Side-chain swaps in a minibinder against adenosylmethionine decarboxylase

The target was adenosylmethionine decarboxylase from unclassified Candidatus Gracilibacteria.

Target sequence: MKGTHIISDLKEINFKNLKLDEKALKDFLSEIISKNGLTELGNYYHTFGKNNEITAVVALAESHISIHTWPEFSYVSLDIFVCNLKNDNSQKAKNIFYEILKFFGCKKYDYKELKRII

Starting binder: NTEERYEEFARKNGLEDDEDAEFLFYPSEIMGLSDAQIERAVEIYKQNPDMDVDELFALIDRIIEEAQAQ

Computed backbone of the complex, before any changes:
Amino acid sequence: MKGTHIISDLKEINFKNLKLDEKALKDFLSEIISKNGLTELGNYYHTFGKNNEITAVVALAESHISIHTWPEFSYVSLDIFVCNLKNDNSQKAKNIFYEILKFFGCKKYDYKELKRII
Amino acid sequence: NTEERYEEFARKNGLEDDEDAEFLFYPSEIMGLSDAQIERAVEIYKQNPDMDVDELFALIDRIIEEAQAQ
Repeated sequence: MKGTHIISDLKEINFKNLKLDEKALKDFLSEIISKNGLTELGNYYHTFGKNNEITAVVALAESHISIHTWPEFSYVSLDIFVCNLKNDNSQKAKNIFYEILKFFGCKKYDYKELKRII
Repeated sequence: NTEERYEEFARKNGLEDDEDAEFLFYPSEIMGLSDAQIERAVEIYKQNPDMDVDELFALIDRIIEEAQAQ
């Protein structure tokens, strides 16, 4: 089994300008998952009322995306894992990462890409 | 690693202190653009140095789209 795991810390996010809520994030993630030909199996979204932090976990066919927002720190933690039963889903993971950067208007981030091999 | 590749790229192009050039480089390399394609984006950026983040993304999108048309 092969896969691409992207781990990123998104920094200096302007949450005031973004006006993010669960519906906006869910609609965006569903759209980019479908656009990249991935199959969404289920999701879980939770908003913490104290700081309006959102935890999002989206289950894909043998894969996942997780996003945790921290408005009080202008920060988002991001995990994207795509598993490839036939061939190259690594570009799909990168496409999704790039779309997430655009969604958050993010110029400053750390990026790590791990290969998963059996 | 990507950080070492950026440092070499920045030195080659005289961009060591330009955070917008750094921003152009990392998404472009992640998306698989060649050094020549990234340098083309840098040339456009140098002609328009006050781009905001939306304009920088649009520049990256343009270069990605041109790469896919080949």

All structures here were predicted, and each binding outcome was computed from them rather than measured.

The first mutant carried M31L, I60L, E65A and Q68R, and computed binding went up. In the binder's second helix, M31 had rested against target N95 and Y98, whereas leucine lay against K94 and Y98. In the fourth helix, position 60 stayed on Y98, position 65 remained clear of the target, and R68 added a hydrogen bond to target N95. Binder D61 lost some contact with Y98. No single swap could be credited, but all four were kept in the parent, the design on which further swaps were made.

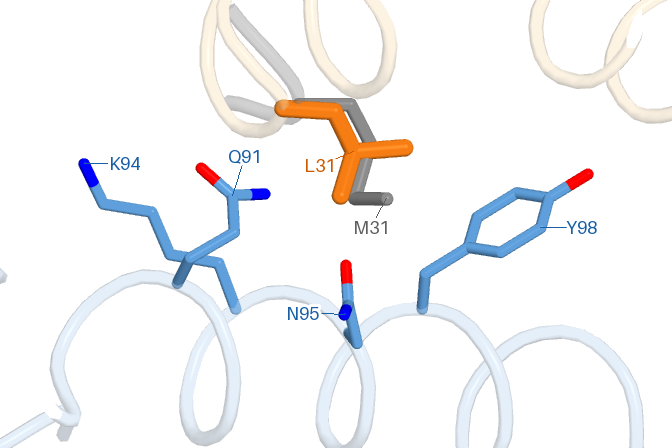
M31L near target Q91, K94, N95 and Y98, with the old side chain gray, the new one orange and target residues blue. These views use one predicted model apiece and draw its polar contacts as dashes; the discussion ignores those that don't recur across predictions.

With L31N, computed binding fell sharply. Leucine had covered parts of target K94 and Y98, while asparagine only grazed Q91, N95 and Y98. A short polar amide was probably a poor substitute for a hydrocarbon against the tyrosine ring and lysine stem. The parent kept its leucine.

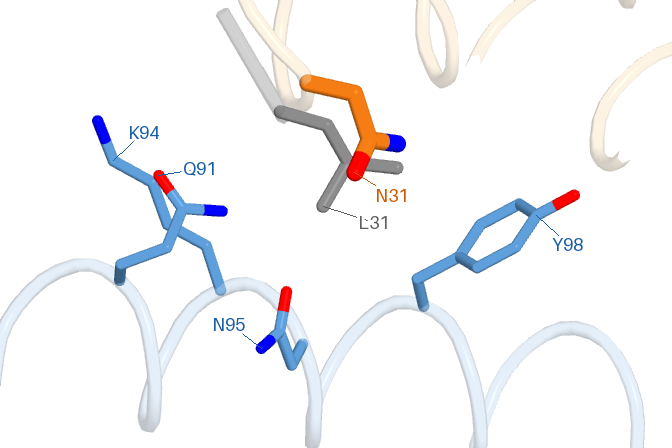
L31N with target Q91, K94, N95 and Y98.

F23Q and I64L together sent computed binding far down. In the parent, F23 lay against target K107 and I64 against target Y98. The mutant could not be placed reliably on the target, so there were no new contacts to read. Losing the aromatic ring was the larger chemical change, though this pair did not isolate it.

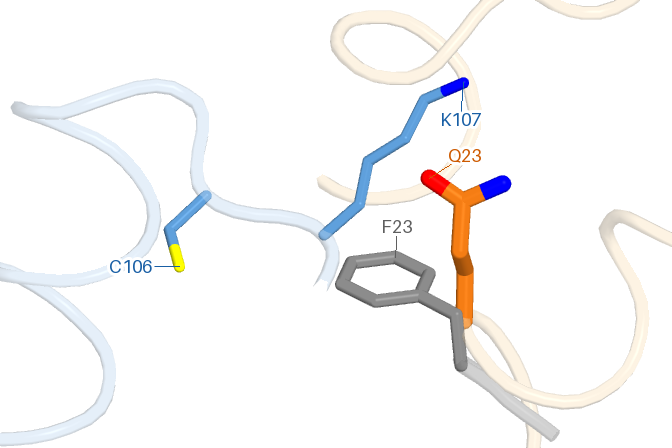
F23Q beside target C106 and K107.

Combining D20W, F23D, L31M and V53H also brought a large drop in computed binding. The swaps removed the acid that paired with target K107 and put polar groups in place of F23 and V53, which had both leaned on that lysine. They also replaced the leucine next to target K94 and Y98. With no trustworthy model of the complex, the damage could not be apportioned.

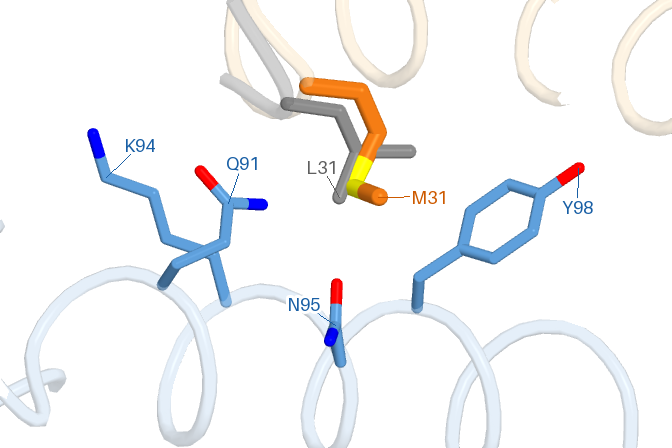
L31M with target Q91, K94, N95 and Y98.

Computed binding rose with Y26Q and Q37S. The binder's Y26 had only brushed target Y109, and the slimmer, more flexible glutamine settled against it. Position 37, in the third helix, had no lasting contact either way, which made Y26Q the likelier contributor. Although binder F57 lost its backbone hydrogen bond to target Y98, this mutant became the parent.

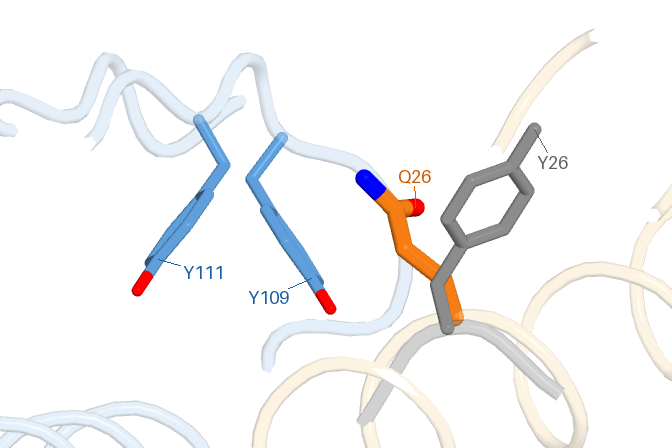
Y26Q next to target Y109 and Y111.

The next mutant, Q26L, L31M, E39D and L60I, showed a steep fall in computed binding. It replaced the glutamine on target Y109 and restored the starting residues at 31 and 60, both neighbors of target Y98. Position 39 had been away from the interface. The swaps looked mild, but the binder's placement became uncertain, and the contacts offered no explanation.

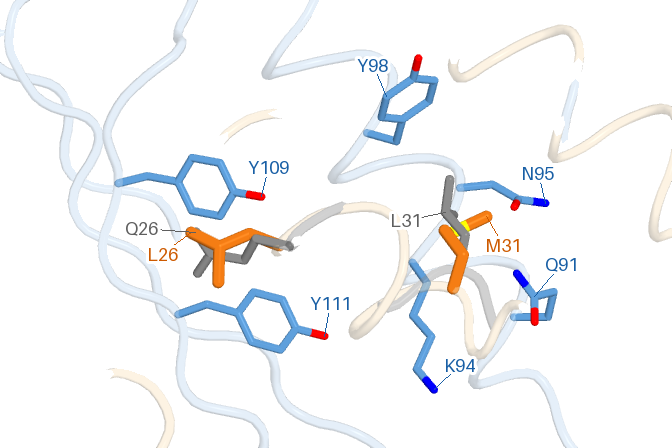
L31M and Q26L with target Q91, K94, N95, Y98, Y109 and Y111.

P27T raised computed binding by a wide margin. Proline had simply sat against target Y98. Threonine held that contact and hydrogen-bonded to target Y109 through both its backbone and its side chain. Binder F23 now reached Y109 too, and F57 recovered its backbone bond to Y98, although D61 lost some contact with target K102. Threonine offers a hydroxyl and a backbone NH, neither of which proline has, and the new bonds probably anchored the second helix to the target's strand. This became the new parent.

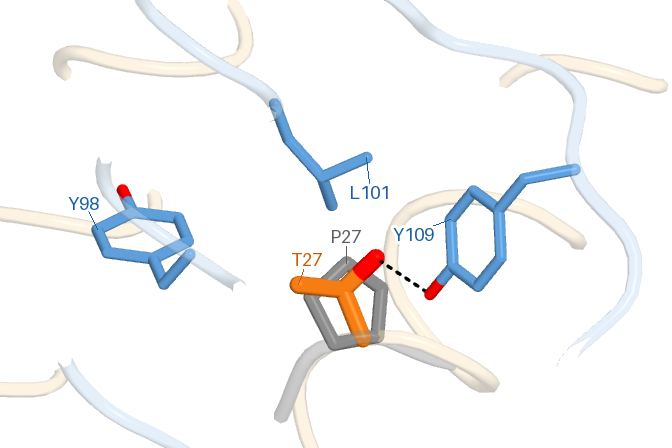
P27T among target Y98, L101 and Y109.

After F23Y and F57Y, computed binding was far lower. Y23 touched target K107 and Y109 just as phenylalanine had. F57 had fitted against target Y98, L101, K102, G105 and C106, whereas tyrosine gave up the close fit to Y98, L101 and C106 and hydrogen-bonded to the backbones of the latter two. Binder V53 also slipped off target G105. Burying either hydroxyl might have been costly, but the pair did not show which mattered.

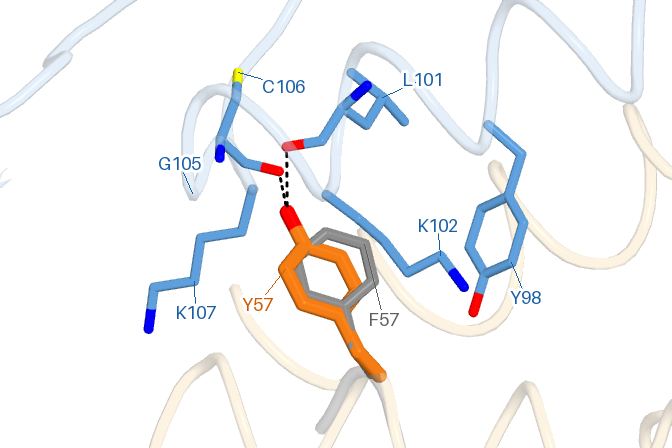
F57Y with target Y98, L101, K102, G105, C106 and K107.

E39D with I63V left computed binding about where it was. Neither position held a contact with the target before or after these conservative swaps, and the parent was retained.

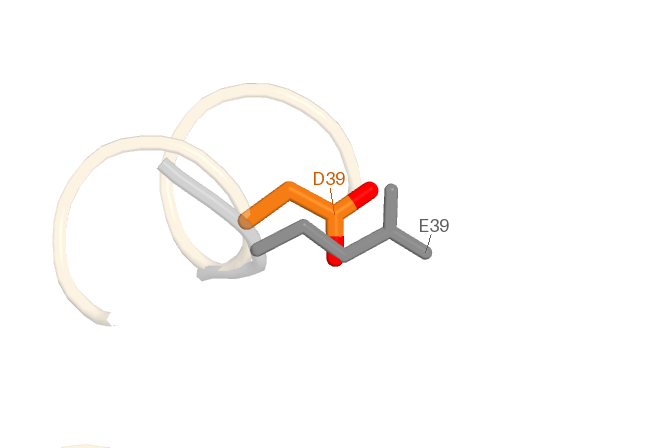
E39D, with no target residue close enough to be drawn.

Computed binding dropped heavily for F57L, L60V, D61E and I64M, all in the fourth helix. V60 and M64 still met target Y98, and E61 kept the hydrogen bond to Y98 and the salt bridge to target K102 while lying closer against both. The visible loss was at 57, where leucine no longer reached target L101, G105 or C106. That suggested the site needed the breadth of a ring.

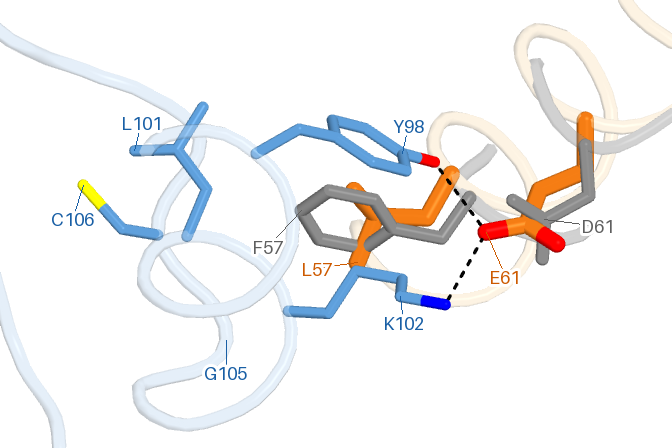
F57L and D61E with target Y98, L101, K102, G105 and C106.

The set D20K, L31Y, I64V and R68Q lowered computed binding. Lysine at 20 broke the salt bridge to target K107, and the shorter V64 fell away from target Y98. Y31 left target K94 but made hydrogen bonds to Q91 and N95, while binder D61 gained contact with Y98. R68 had already lost its steady contact in the parent, and glutamine made none. The gains apparently did not make up for the losses.

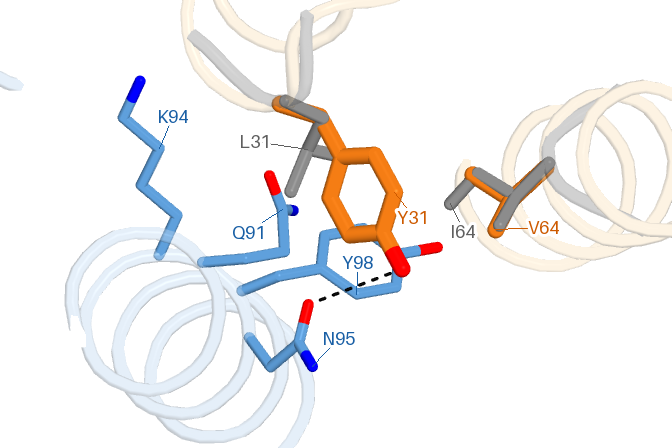
L31Y and I64V with target Q91, K94, N95 and Y98.

V42L made no appreciable difference to computed binding. This third-helix position stayed off the target with either side chain, and the swap was not kept.

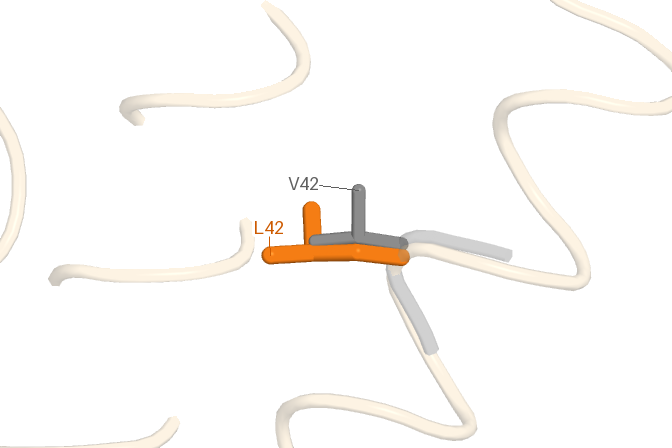
V42L, with no target residue near enough to be shown.

A mutant bearing D20P, F23Q, V53A and F57S lost much of its computed binding. Proline could not form the salt bridge to target K107, and A53 shifted from target G105 to K107. Q23 stayed against K107 and Y109 and added a hydrogen bond to the backbone of target C106. S57 kept its backbone bond to target Y98, but its side chain met only K102. Stripping out both rings and the charge pair probably outweighed the new bond.

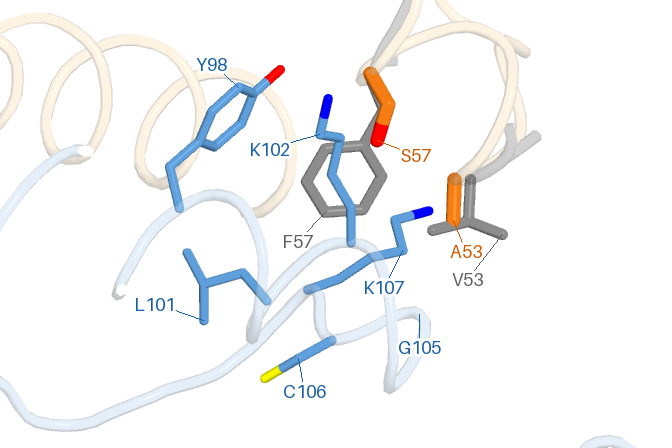
F57S and V53A with target Y98, L101, K102, G105, C106 and K107.

F23K alone drove computed binding far down. Lysine still lay along target K107, but it exchanged the ring's close contact with target Y109 for a hydrogen bond to that residue's backbone. It also put a positive charge beside K107. Either effect could have hurt, and the single swap suggested that the ring had mattered in the earlier combinations too.

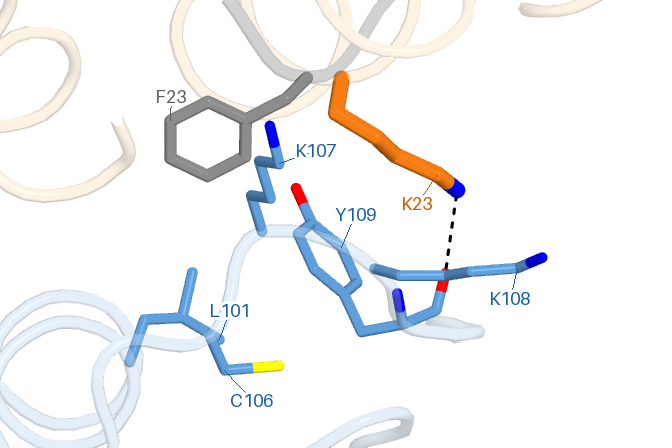
F23K with target L101, C106, K107, K108 and Y109.

With T27I, I30Q, D61S and I64L, computed binding went down. I27 nestled against target F97, Y98 and L101 but lost the hydrogen bonds to Y109. Q30 made its own bond to Y109, yet withdrew from target K94 and F97, which isoleucine had covered. S61 still bonded to Y98 but could not form the salt bridge to target K102, and L64 stayed on Y98. Any of these losses could have contributed.

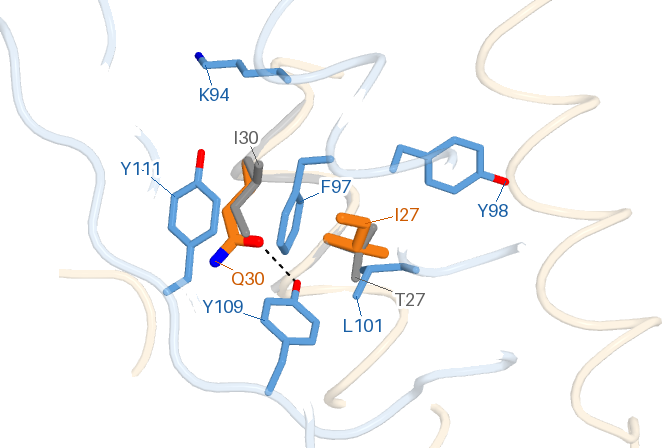
I30Q and T27I with target K94, F97, Y98, L101, Y109 and Y111.

E19L, F23A, L31F and F57K caused a severe decline in computed binding. E19L removed an acid that sat close to target E12, which in principle eased a repulsion. However, the mutant also lost both interface rings, enlarged residue 31 and brought a lysine to the site beside target K102. No dependable binding arrangement emerged, so the causes remained conjecture.

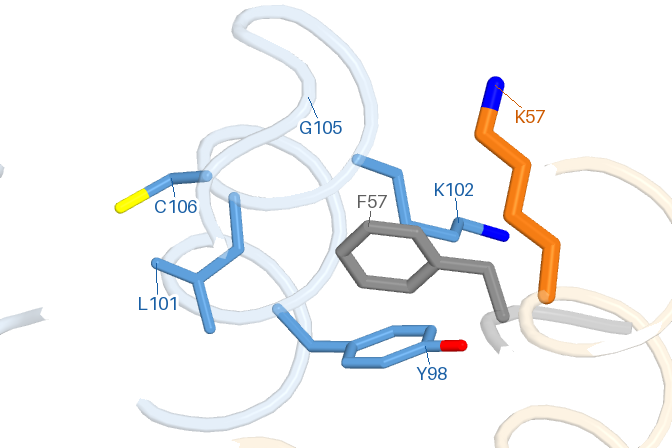
F57K with target Y98, L101, K102, G105 and C106.

For E19K, L56M, F57Y and L60M, computed binding was essentially unchanged. K19 removed the like-charge pairing with target E12 without gaining a contact. Position 56 still skimmed target K107, and M60 stayed on Y98. This time Y57 lay against target Y98, L101 and K102 while bonding to the backbones of L101 and C106. Tyrosine could therefore be accommodated at 57, which cast suspicion on F23Y in the earlier pair, although the other swaps here might have masked a cost. The parent stood.

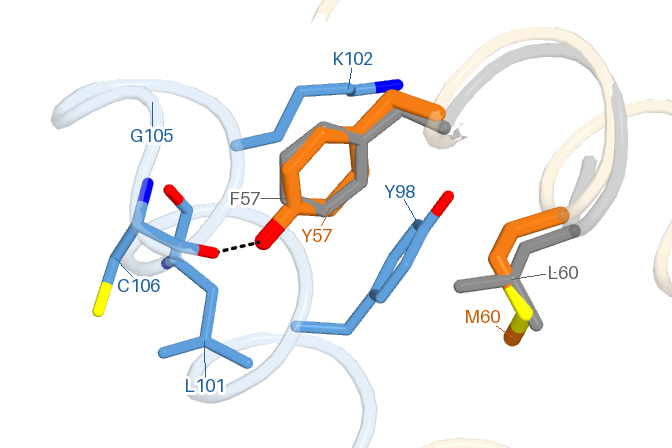
F57Y and L60M with target Y98, L101, K102, G105 and C106.

The best design was the parent established by P27T, carrying Y26Q, P27T, M31L, Q37S, I60L, E65A and Q68R. Its computed binding was far above that of the start, and its interface was predicted with confidence.

Final binder: NTEERYEEFARKNGLEDDEDAEFLFQTSEILGLSDASIERAVEIYKQNPDMDVDELFALLDRIIAEARAQ

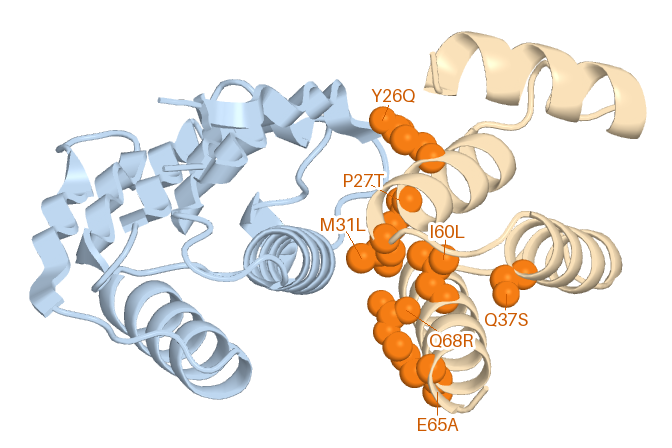
The final complex, with the target pale blue, the binder pale orange and side chains that differ from the start as orange spheres.

The predictions favored a binder that surrounded target Y98 with its second and fourth helices and also held target Y109. Single swaps gave the clearest guidance, favoring phenylalanine at binder position 23 against target K107 and Y109, threonine at 27 to hydrogen-bond with Y109, and leucine at 31 against K94 and Y98.

Evidence from combined swaps favored an aromatic ring at binder position 57 near target L101, G105 and C106, glutamine at 26 against Y109, and isoleucine at 30 against K94, F97, Y109 and Y111. It also supported sizeable aliphatic side chains at 60 and 64 beside Y98, and acids at 20 and 61 to pair with target K107 and K102. Conservative swaps at binder positions 39, 42 and 63 mattered little. The changes to avoid were shrinking or charging the two rings, putting a short polar residue at 31, and giving up the salt bridges, since new hydrogen bonds seldom made up for lost nonpolar contact in these models.